# Reading a nanobody interface on a Dyadobacter monooxygenase

The target is an antibiotic biosynthesis monooxygenase from Dyadobacter, possibly just one domain of it, and the binder is a nanobody (VHH).

Target sequence: MEPQPDNQIAFISKYLIPAASKAPFLERQQIAAAFIRKLDGLISSHAYERVTETGDTEYITIATWVSEESVGNAREAVNAENQRTGFNRAEMLQKLNIKMEPGLFREDRG

Starting nanobody: QVQLVESGGGLVQAGGSLRLSCAASGFDFEDNLMGWYRQAPGKQRELVAAIMRSGKPHYADFVKGRFTISRGNAKNTVYLQMNSLSVEDTAVYYCATNVFPPGGVDASLYWGQGTQVTVSS

Numbering runs sequentially along each chain, with no antibody scheme applied. The site on the target includes a helix carrying R37 and K38, a loop through D40, G41 and L42, and a strand from I43 to A47. The nanobody's second binding loop, CDR2, sits by D40 and nearby V66, while its third, CDR3, lies along the helix and strand.

Every structure and outcome here reflects a computer model's view of the interface, and none was measured in a lab. Each round makes edits to the template, the best design so far, and is compared with it. Edited residues always belong to the nanobody.

## CDR2 and CDR3 along the target's loop and strand

Round 1. S54 hydrogen-bonds to target D40 through both backbone and side chain, and S108 grazes target H46. What does S54R+S108K do?

Prediction: The pair is predicted to be harmful, and the template stays. The variant cannot be placed reliably on the target. Losing serine's short hydrogen bond may matter, but the two edits are not separated here.

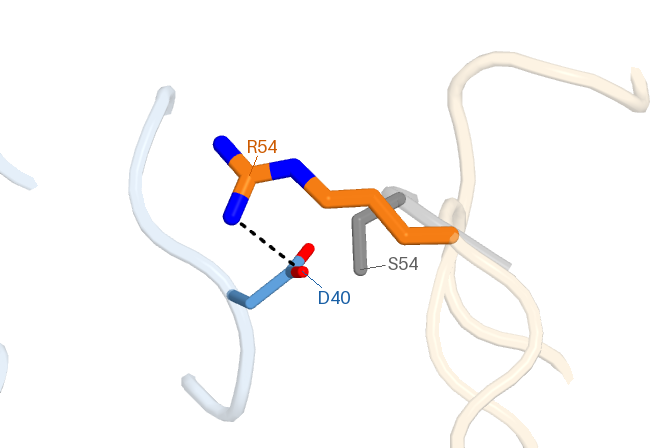
S54R beside target D40, with the old side chain gray, the new one orange and the target blue, as in all close-ups. The close-ups each come from a single predicted structure, whose polar contacts are dashed; the description keeps to bonds found in a majority of the models.

Round 2. F100 rests against target R37 and L42, while S108 only brushes target H46. How does F100A+S108R fare?

Prediction: Predicted affinity increases, and this becomes the template. A100 just reaches R37, whereas R108 lies against H46. Nanobody D106 gains contact with target S45 but loses its hydrogen bond to target A47. The longer side chain at 108 may help, or alanine may let CDR3 settle differently; neither can take sole credit.

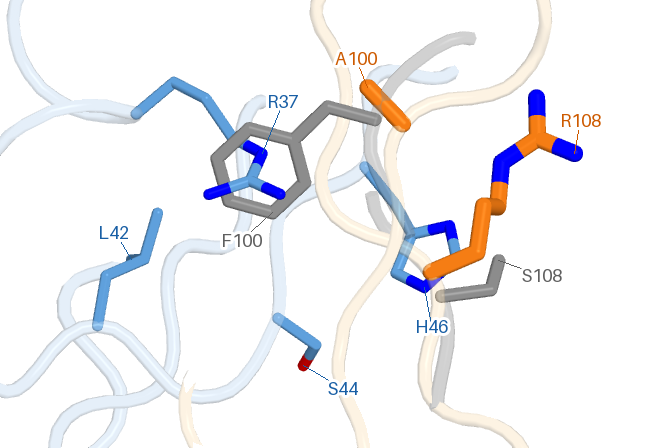
F100A+S108R with target R37, L42, S44 and H46.

Round 3. The N98 side chain hydrogen-bonds to the backbone of target L42 and I43, and its own backbone bonds to target R37. What follows from N98R?

Prediction: The predicted effect is strongly negative, so N98 stays. No dependable binding arrangement emerges. Arginine is probably too long for a place where a compact amide meets the target's backbone.

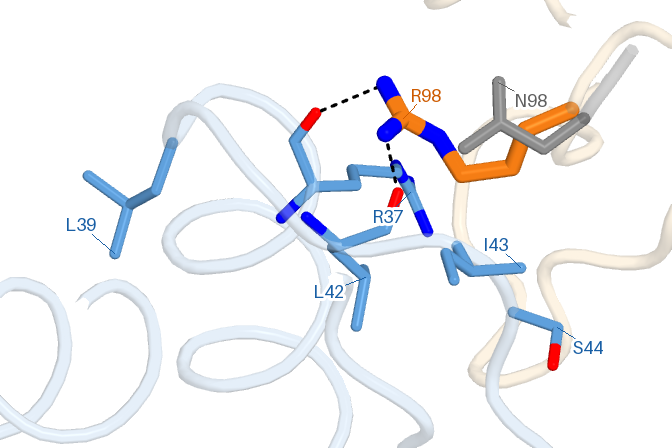
N98R among target R37, L39, L42, I43 and S44.

Round 4. M52 covers target D40, G41 and V66, and N98 bonds to the backbone of target L42 and I43. What about M52L+N98R?

Prediction: Predicted affinity decreases sharply, and the pair is dropped. Again the placement is uncertain. N98R alone could account for this, so the round says little about leucine at 52.

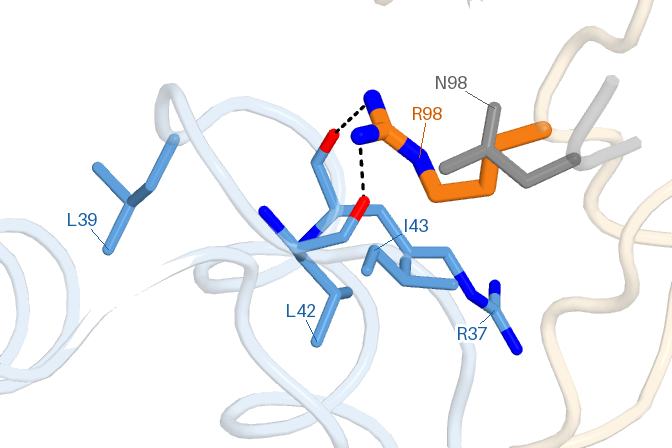
N98R with target R37, L39, L42 and I43.

## CDR1 and CDR3 beside the strand

Round 5. L33, in CDR1, makes only glancing contact with target L42 and V66. What is the effect of L33F?

Prediction: The edit is predicted to be harmless, with no clear gain, and the template keeps L33. The new ring reaches target I43, which suggests that an added contact need not improve an interface.

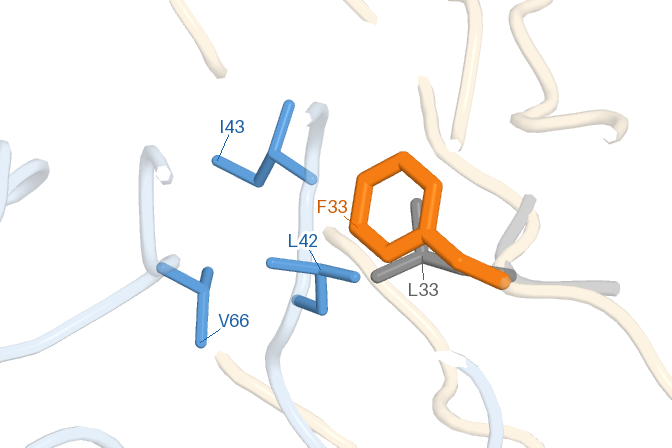
L33F near target L42, I43 and V66.

Round 6. D106 sits against target S45. What happens when D106K reverses its charge?

Prediction: The predicted effect is positive, and K106 enters the template. Lysine touches both S45 and H46 of the target, although nanobody N98 loses its bond to target I43. No salt bridge appears for the lysine, so its reach along the strand may matter more than its charge.

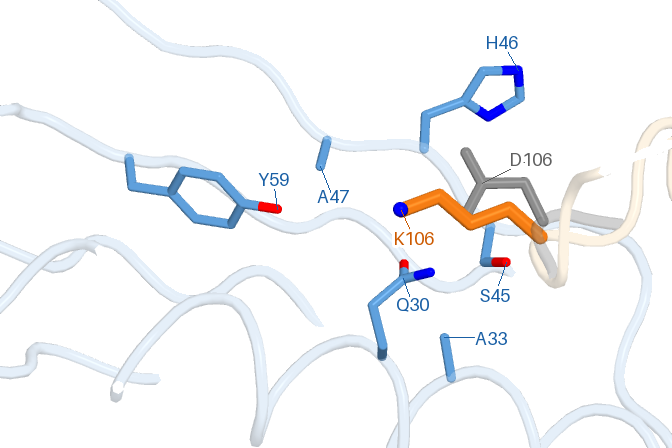
D106K with target Q30, A33, S45, H46, A47 and Y59.

## The flanking contacts of CDR2 and CDR3

Round 7. R53 leans on target K38 and hydrogen-bonds to its backbone, while L109 meets target I43. How does R53K+L109S compare?

Prediction: This pair is predicted to be very harmful and is set aside. The modelled complex is too uncertain to read. Lysine may not reproduce arginine's bonding geometry, and serine offers little nonpolar surface to isoleucine; either could be responsible.

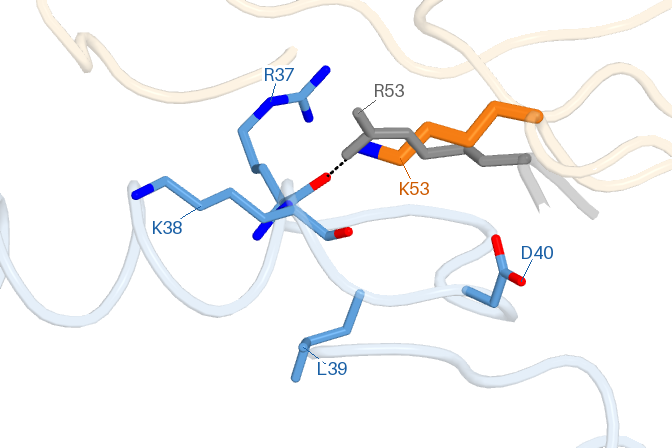
R53K beside target R37, K38, L39 and D40.

Round 8. H58 touches target V66 and hydrogen-bonds to its backbone, and R108 lies against target H46. What does H58Q+R108H change?

Prediction: Predicted affinity decreases, leaving the template as it is. Both new residues keep their neighbours, but Q58 lacks the hydrogen bond. That loss may contribute, even though nanobody E46 gains a salt bridge to target R109.

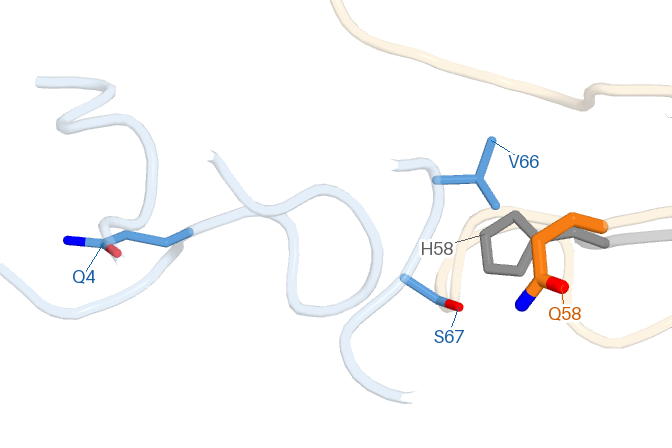
H58Q with target Q4, V66 and S67.

Round 9. H58 bonds to the backbone of target V66, and A107 pairs backbone to backbone with target S45. What comes of H58Y+A107Y?

Prediction: The predicted effect is strongly negative, and neither edit is kept. No trustworthy placement results. A large ring could disrupt the bond at 58 or crowd the strand pairing at 107, and the pair cannot tell us which.

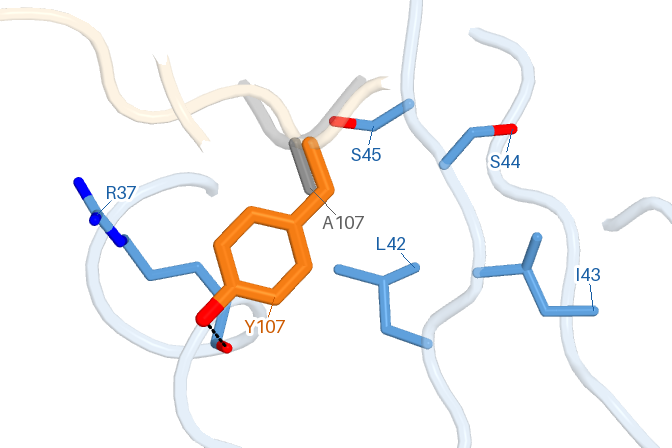
A107Y among target R37, L42, I43, S44 and S45.

Round 10. S54 hydrogen-bonds to the acidic target residue D40. How does S54K fare on its own?

Prediction: It is predicted to be harmful, so serine remains. K54 still touches D40, but the hydrogen bonds are gone and no salt bridge replaces them. An opposite charge apparently does not make up for a well-placed hydroxyl.

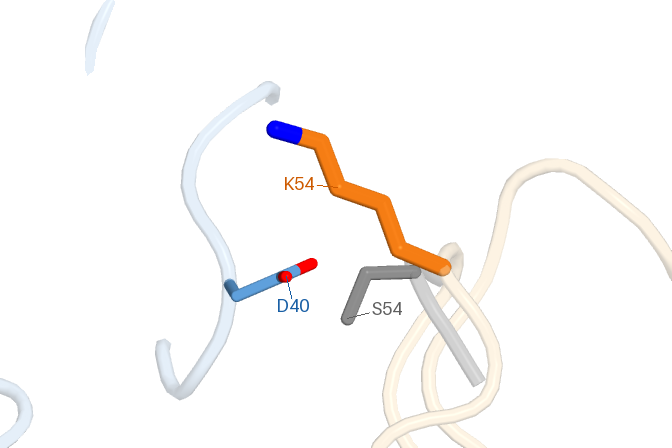
S54K beside target D40.

Round 11. V99 has no lasting contact with the target, and R108 rests on target H46. What does V99A+R108Y do?

Prediction: Predicted affinity is about unchanged, and the template stays. A99 grazes target R37, and Y108 keeps the H46 contact. Position 108 therefore seems not to need a positive charge, perhaps because either flat group can lie against histidine.

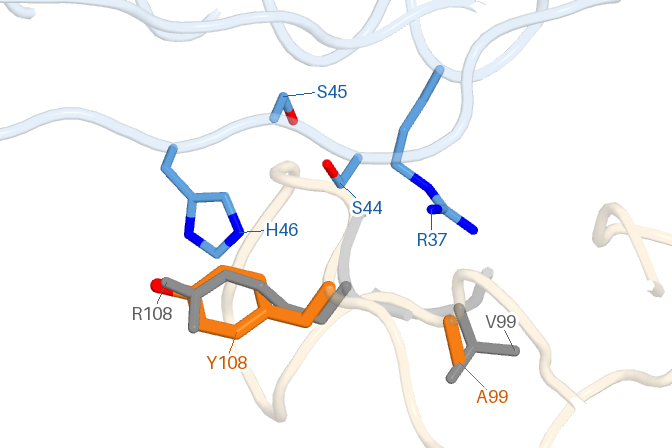
V99A+R108Y with target R37, S44, S45 and H46.

## The target's helix and adjoining loop

Round 12. K106 lies along target S45 and H46, and A107 holds target S45 through backbone hydrogen bonds. What is the effect of K106Y+A107L?

Prediction: The pair is predicted to be helpful and joins the template. Y106 hydrogen-bonds to target Q29 and Y59 while contacting target A33, S45, H46 and A47. L107 keeps the backbone bonds and adds contact with target R37 and L42. Together they probably fill the space between helix and strand more completely.

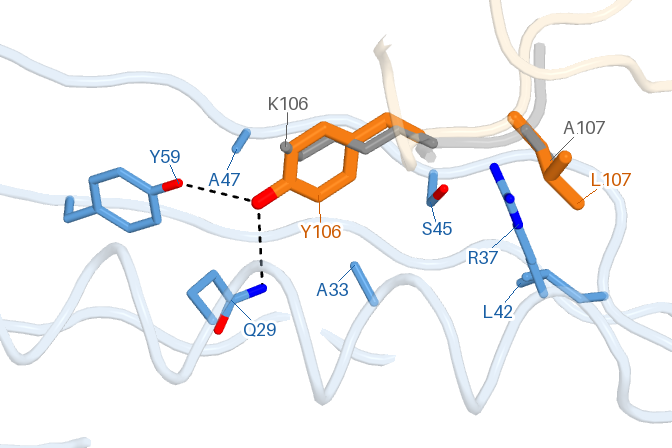
K106Y+A107L with target Q29, A33, R37, L42, S45, A47 and Y59.

Round 13. S54 still bonds to target D40, and N98 to the backbone of target L42 and I43. How does this template respond to S54R+N98R?

Prediction: Predicted affinity decreases greatly, and the variant is discarded. Its position on the target is unresolved. The new CDR3 contacts apparently cannot compensate when both short polar residues give way to arginine.

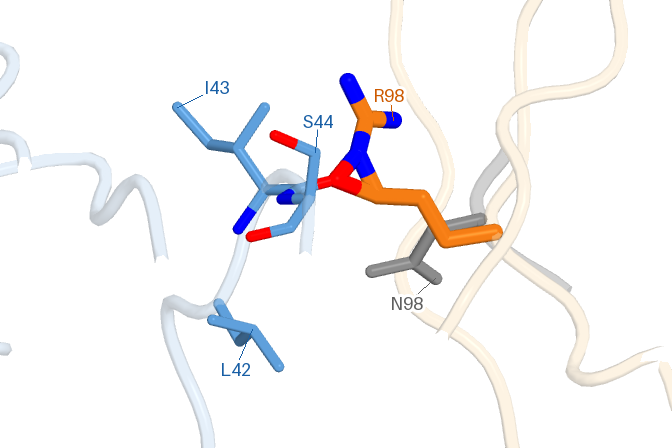
N98R next to target L42, I43 and S44.

Round 14. M52 lies over target D40 and G41, and N98 bonds to the backbone of target L42 and I43. What about M52L+N98Q?

Prediction: The predicted effect is negative, so M52 and N98 stay. Q98 preserves the hydrogen bonds, and L52 keeps its neighbours and adds target V66. Nanobody L107 loses touch with target L42, but the contacts do not clearly explain the decline.

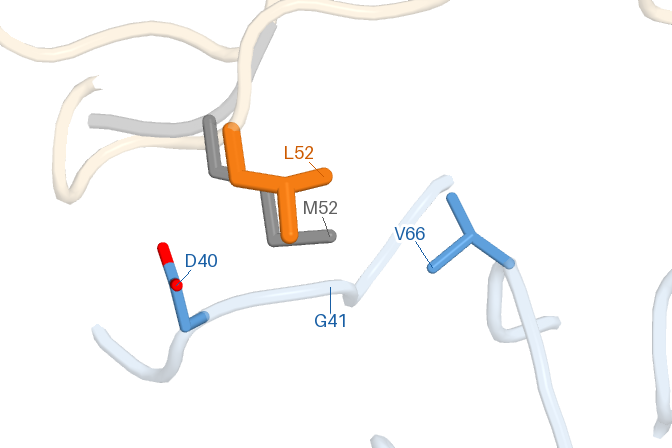
M52L with target D40, G41 and V66.

Round 15. K56 forms a salt bridge with target E69. What follows from K56R?

Prediction: The edit is predicted to be harmless, though it is not carried forward. R56 gives up the salt bridge and only skims target D40 and N73. That bridge may contribute little, as is common for charge pairs exposed to water.

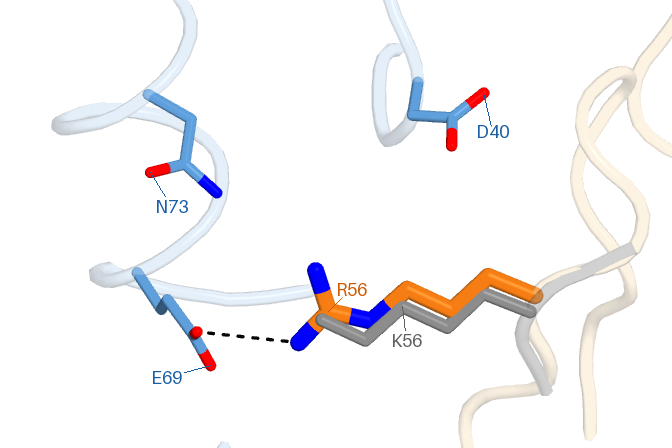
K56R near target D40, E69 and N73.

Round 16. M52 covers target D40 and G41, while Y106 spans helix and strand and bonds to target Q29 and Y59. How does M52N+Y106I compare?

Prediction: The pair is predicted to be very harmful, and the template is retained. No reliable contacts can be read. Isoleucine lacks tyrosine's reach and hydroxyl, and asparagine is shorter and more polar than methionine, so both edits could contribute.

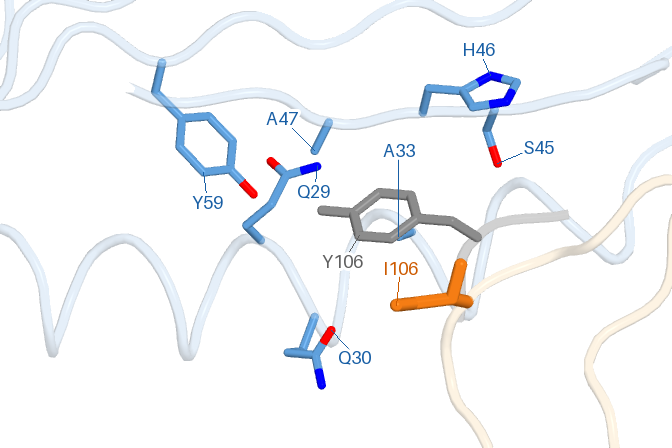
Y106I, with the variant laid onto the template's pose, among target Q29, Q30, A33, S45, H46, A47 and Y59.

Round 17. The hydroxyl and backbone of S54 both bond to target D40. What does S54D do?

Prediction: Predicted affinity decreases steeply, and S54 is kept. The hydrogen bonds disappear, and D54 puts a negative charge close to that of D40. Repulsion probably adds to the cost of losing serine.

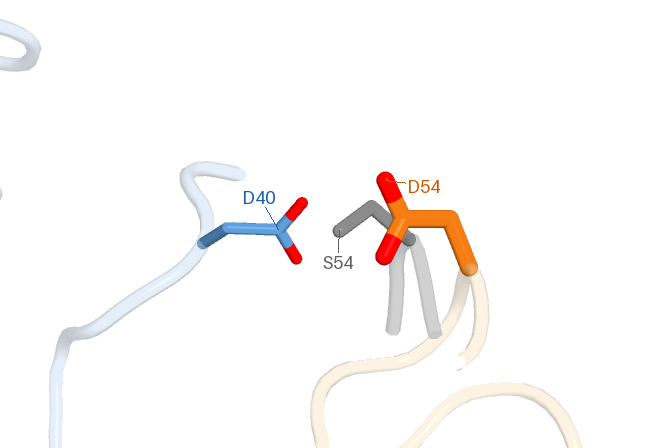
S54D beside target D40.

Round 18. V105 nestles against Q30, A33 and A34 on the target's helix. What happens with V105L?

Prediction: The predicted effect is negative, and valine stays. Leucine touches the same residues, while nanobody H58 loses contact with target N7. The contacts offer no clear cause, though compact valine may fit the helix surface better.

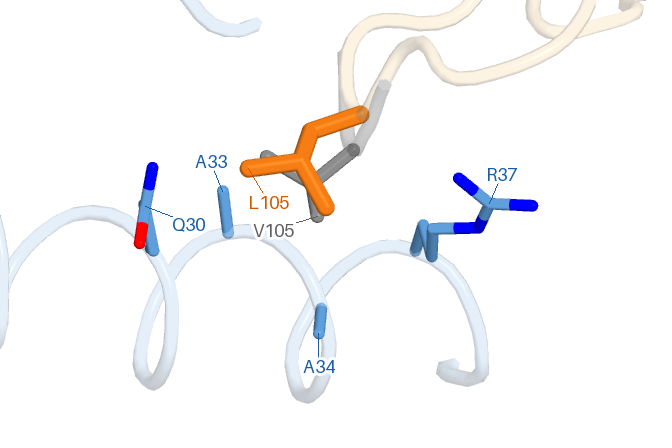
V105L against target Q30, A33, A34 and R37.

Round 19. S54 hydrogen-bonds to target D40, and L109 rests against target I43. How does S54R+L109V fare?

Prediction: The pair is predicted to be very harmful and is not adopted. R54 scarcely contacts D40, whereas V109 still meets I43. The lost hydrogen bonds are the likelier cause, in line with the other edits at 54, although the shorter valine may add to the cost.

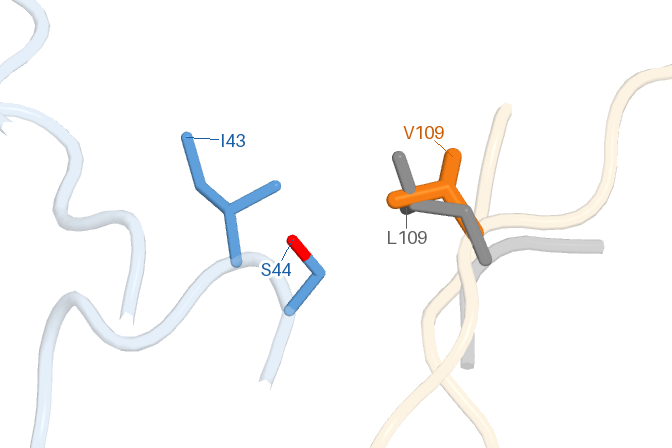
L109V with target I43 and S44.

## The whole interface

The best design is the template from round 12. It differs from the start by F100A+D106Y+A107L+S108R, and it ranks far above the start, with a confidently predicted interface.

Final nanobody: QVQLVESGGGLVQAGGSLRLSCAASGFDFEDNLMGWYRQAPGKQRELVAAIMRSGKPHYADFVKGRFTISRGNAKNTVYLQMNSLSVEDTAVYYCATNVAPPGGVYLRLYWGQGTQVTVSS

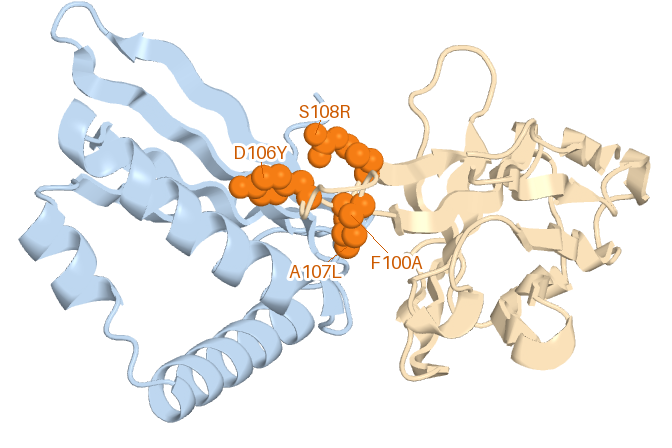
The final complex, with the target pale blue, the nanobody pale orange and side chains that differ from the start as orange spheres.

The predictions favor a CDR3 that pairs with the target's strand at S45 and fills the space toward the helix. On the nanobody, that means tyrosine at 106 together with leucine at 107, a compact valine at 105, and a short amide at 98 to meet the backbone of target L42 and I43. Leucine at 109 covers target I43. Alanine at 100 and arginine at 108 are favored as a pair, though tyrosine at 108 also appears acceptable.

In CDR2, the predictions favor a small, neutral hydrogen-bond donor at 54, with serine facing target D40. Nanobody M52 covers the target's loop, while R53 and H58 bond to target backbone; the case for keeping these and L109 rests only on paired edits. Positions 33 and 56 look more tolerant.

The choices to avoid are a charge of either sign at 54, arginine at 98 and leucine at 105. Where a short polar side chain already meets this target, the predictions favor preserving its geometry over adding length or charge.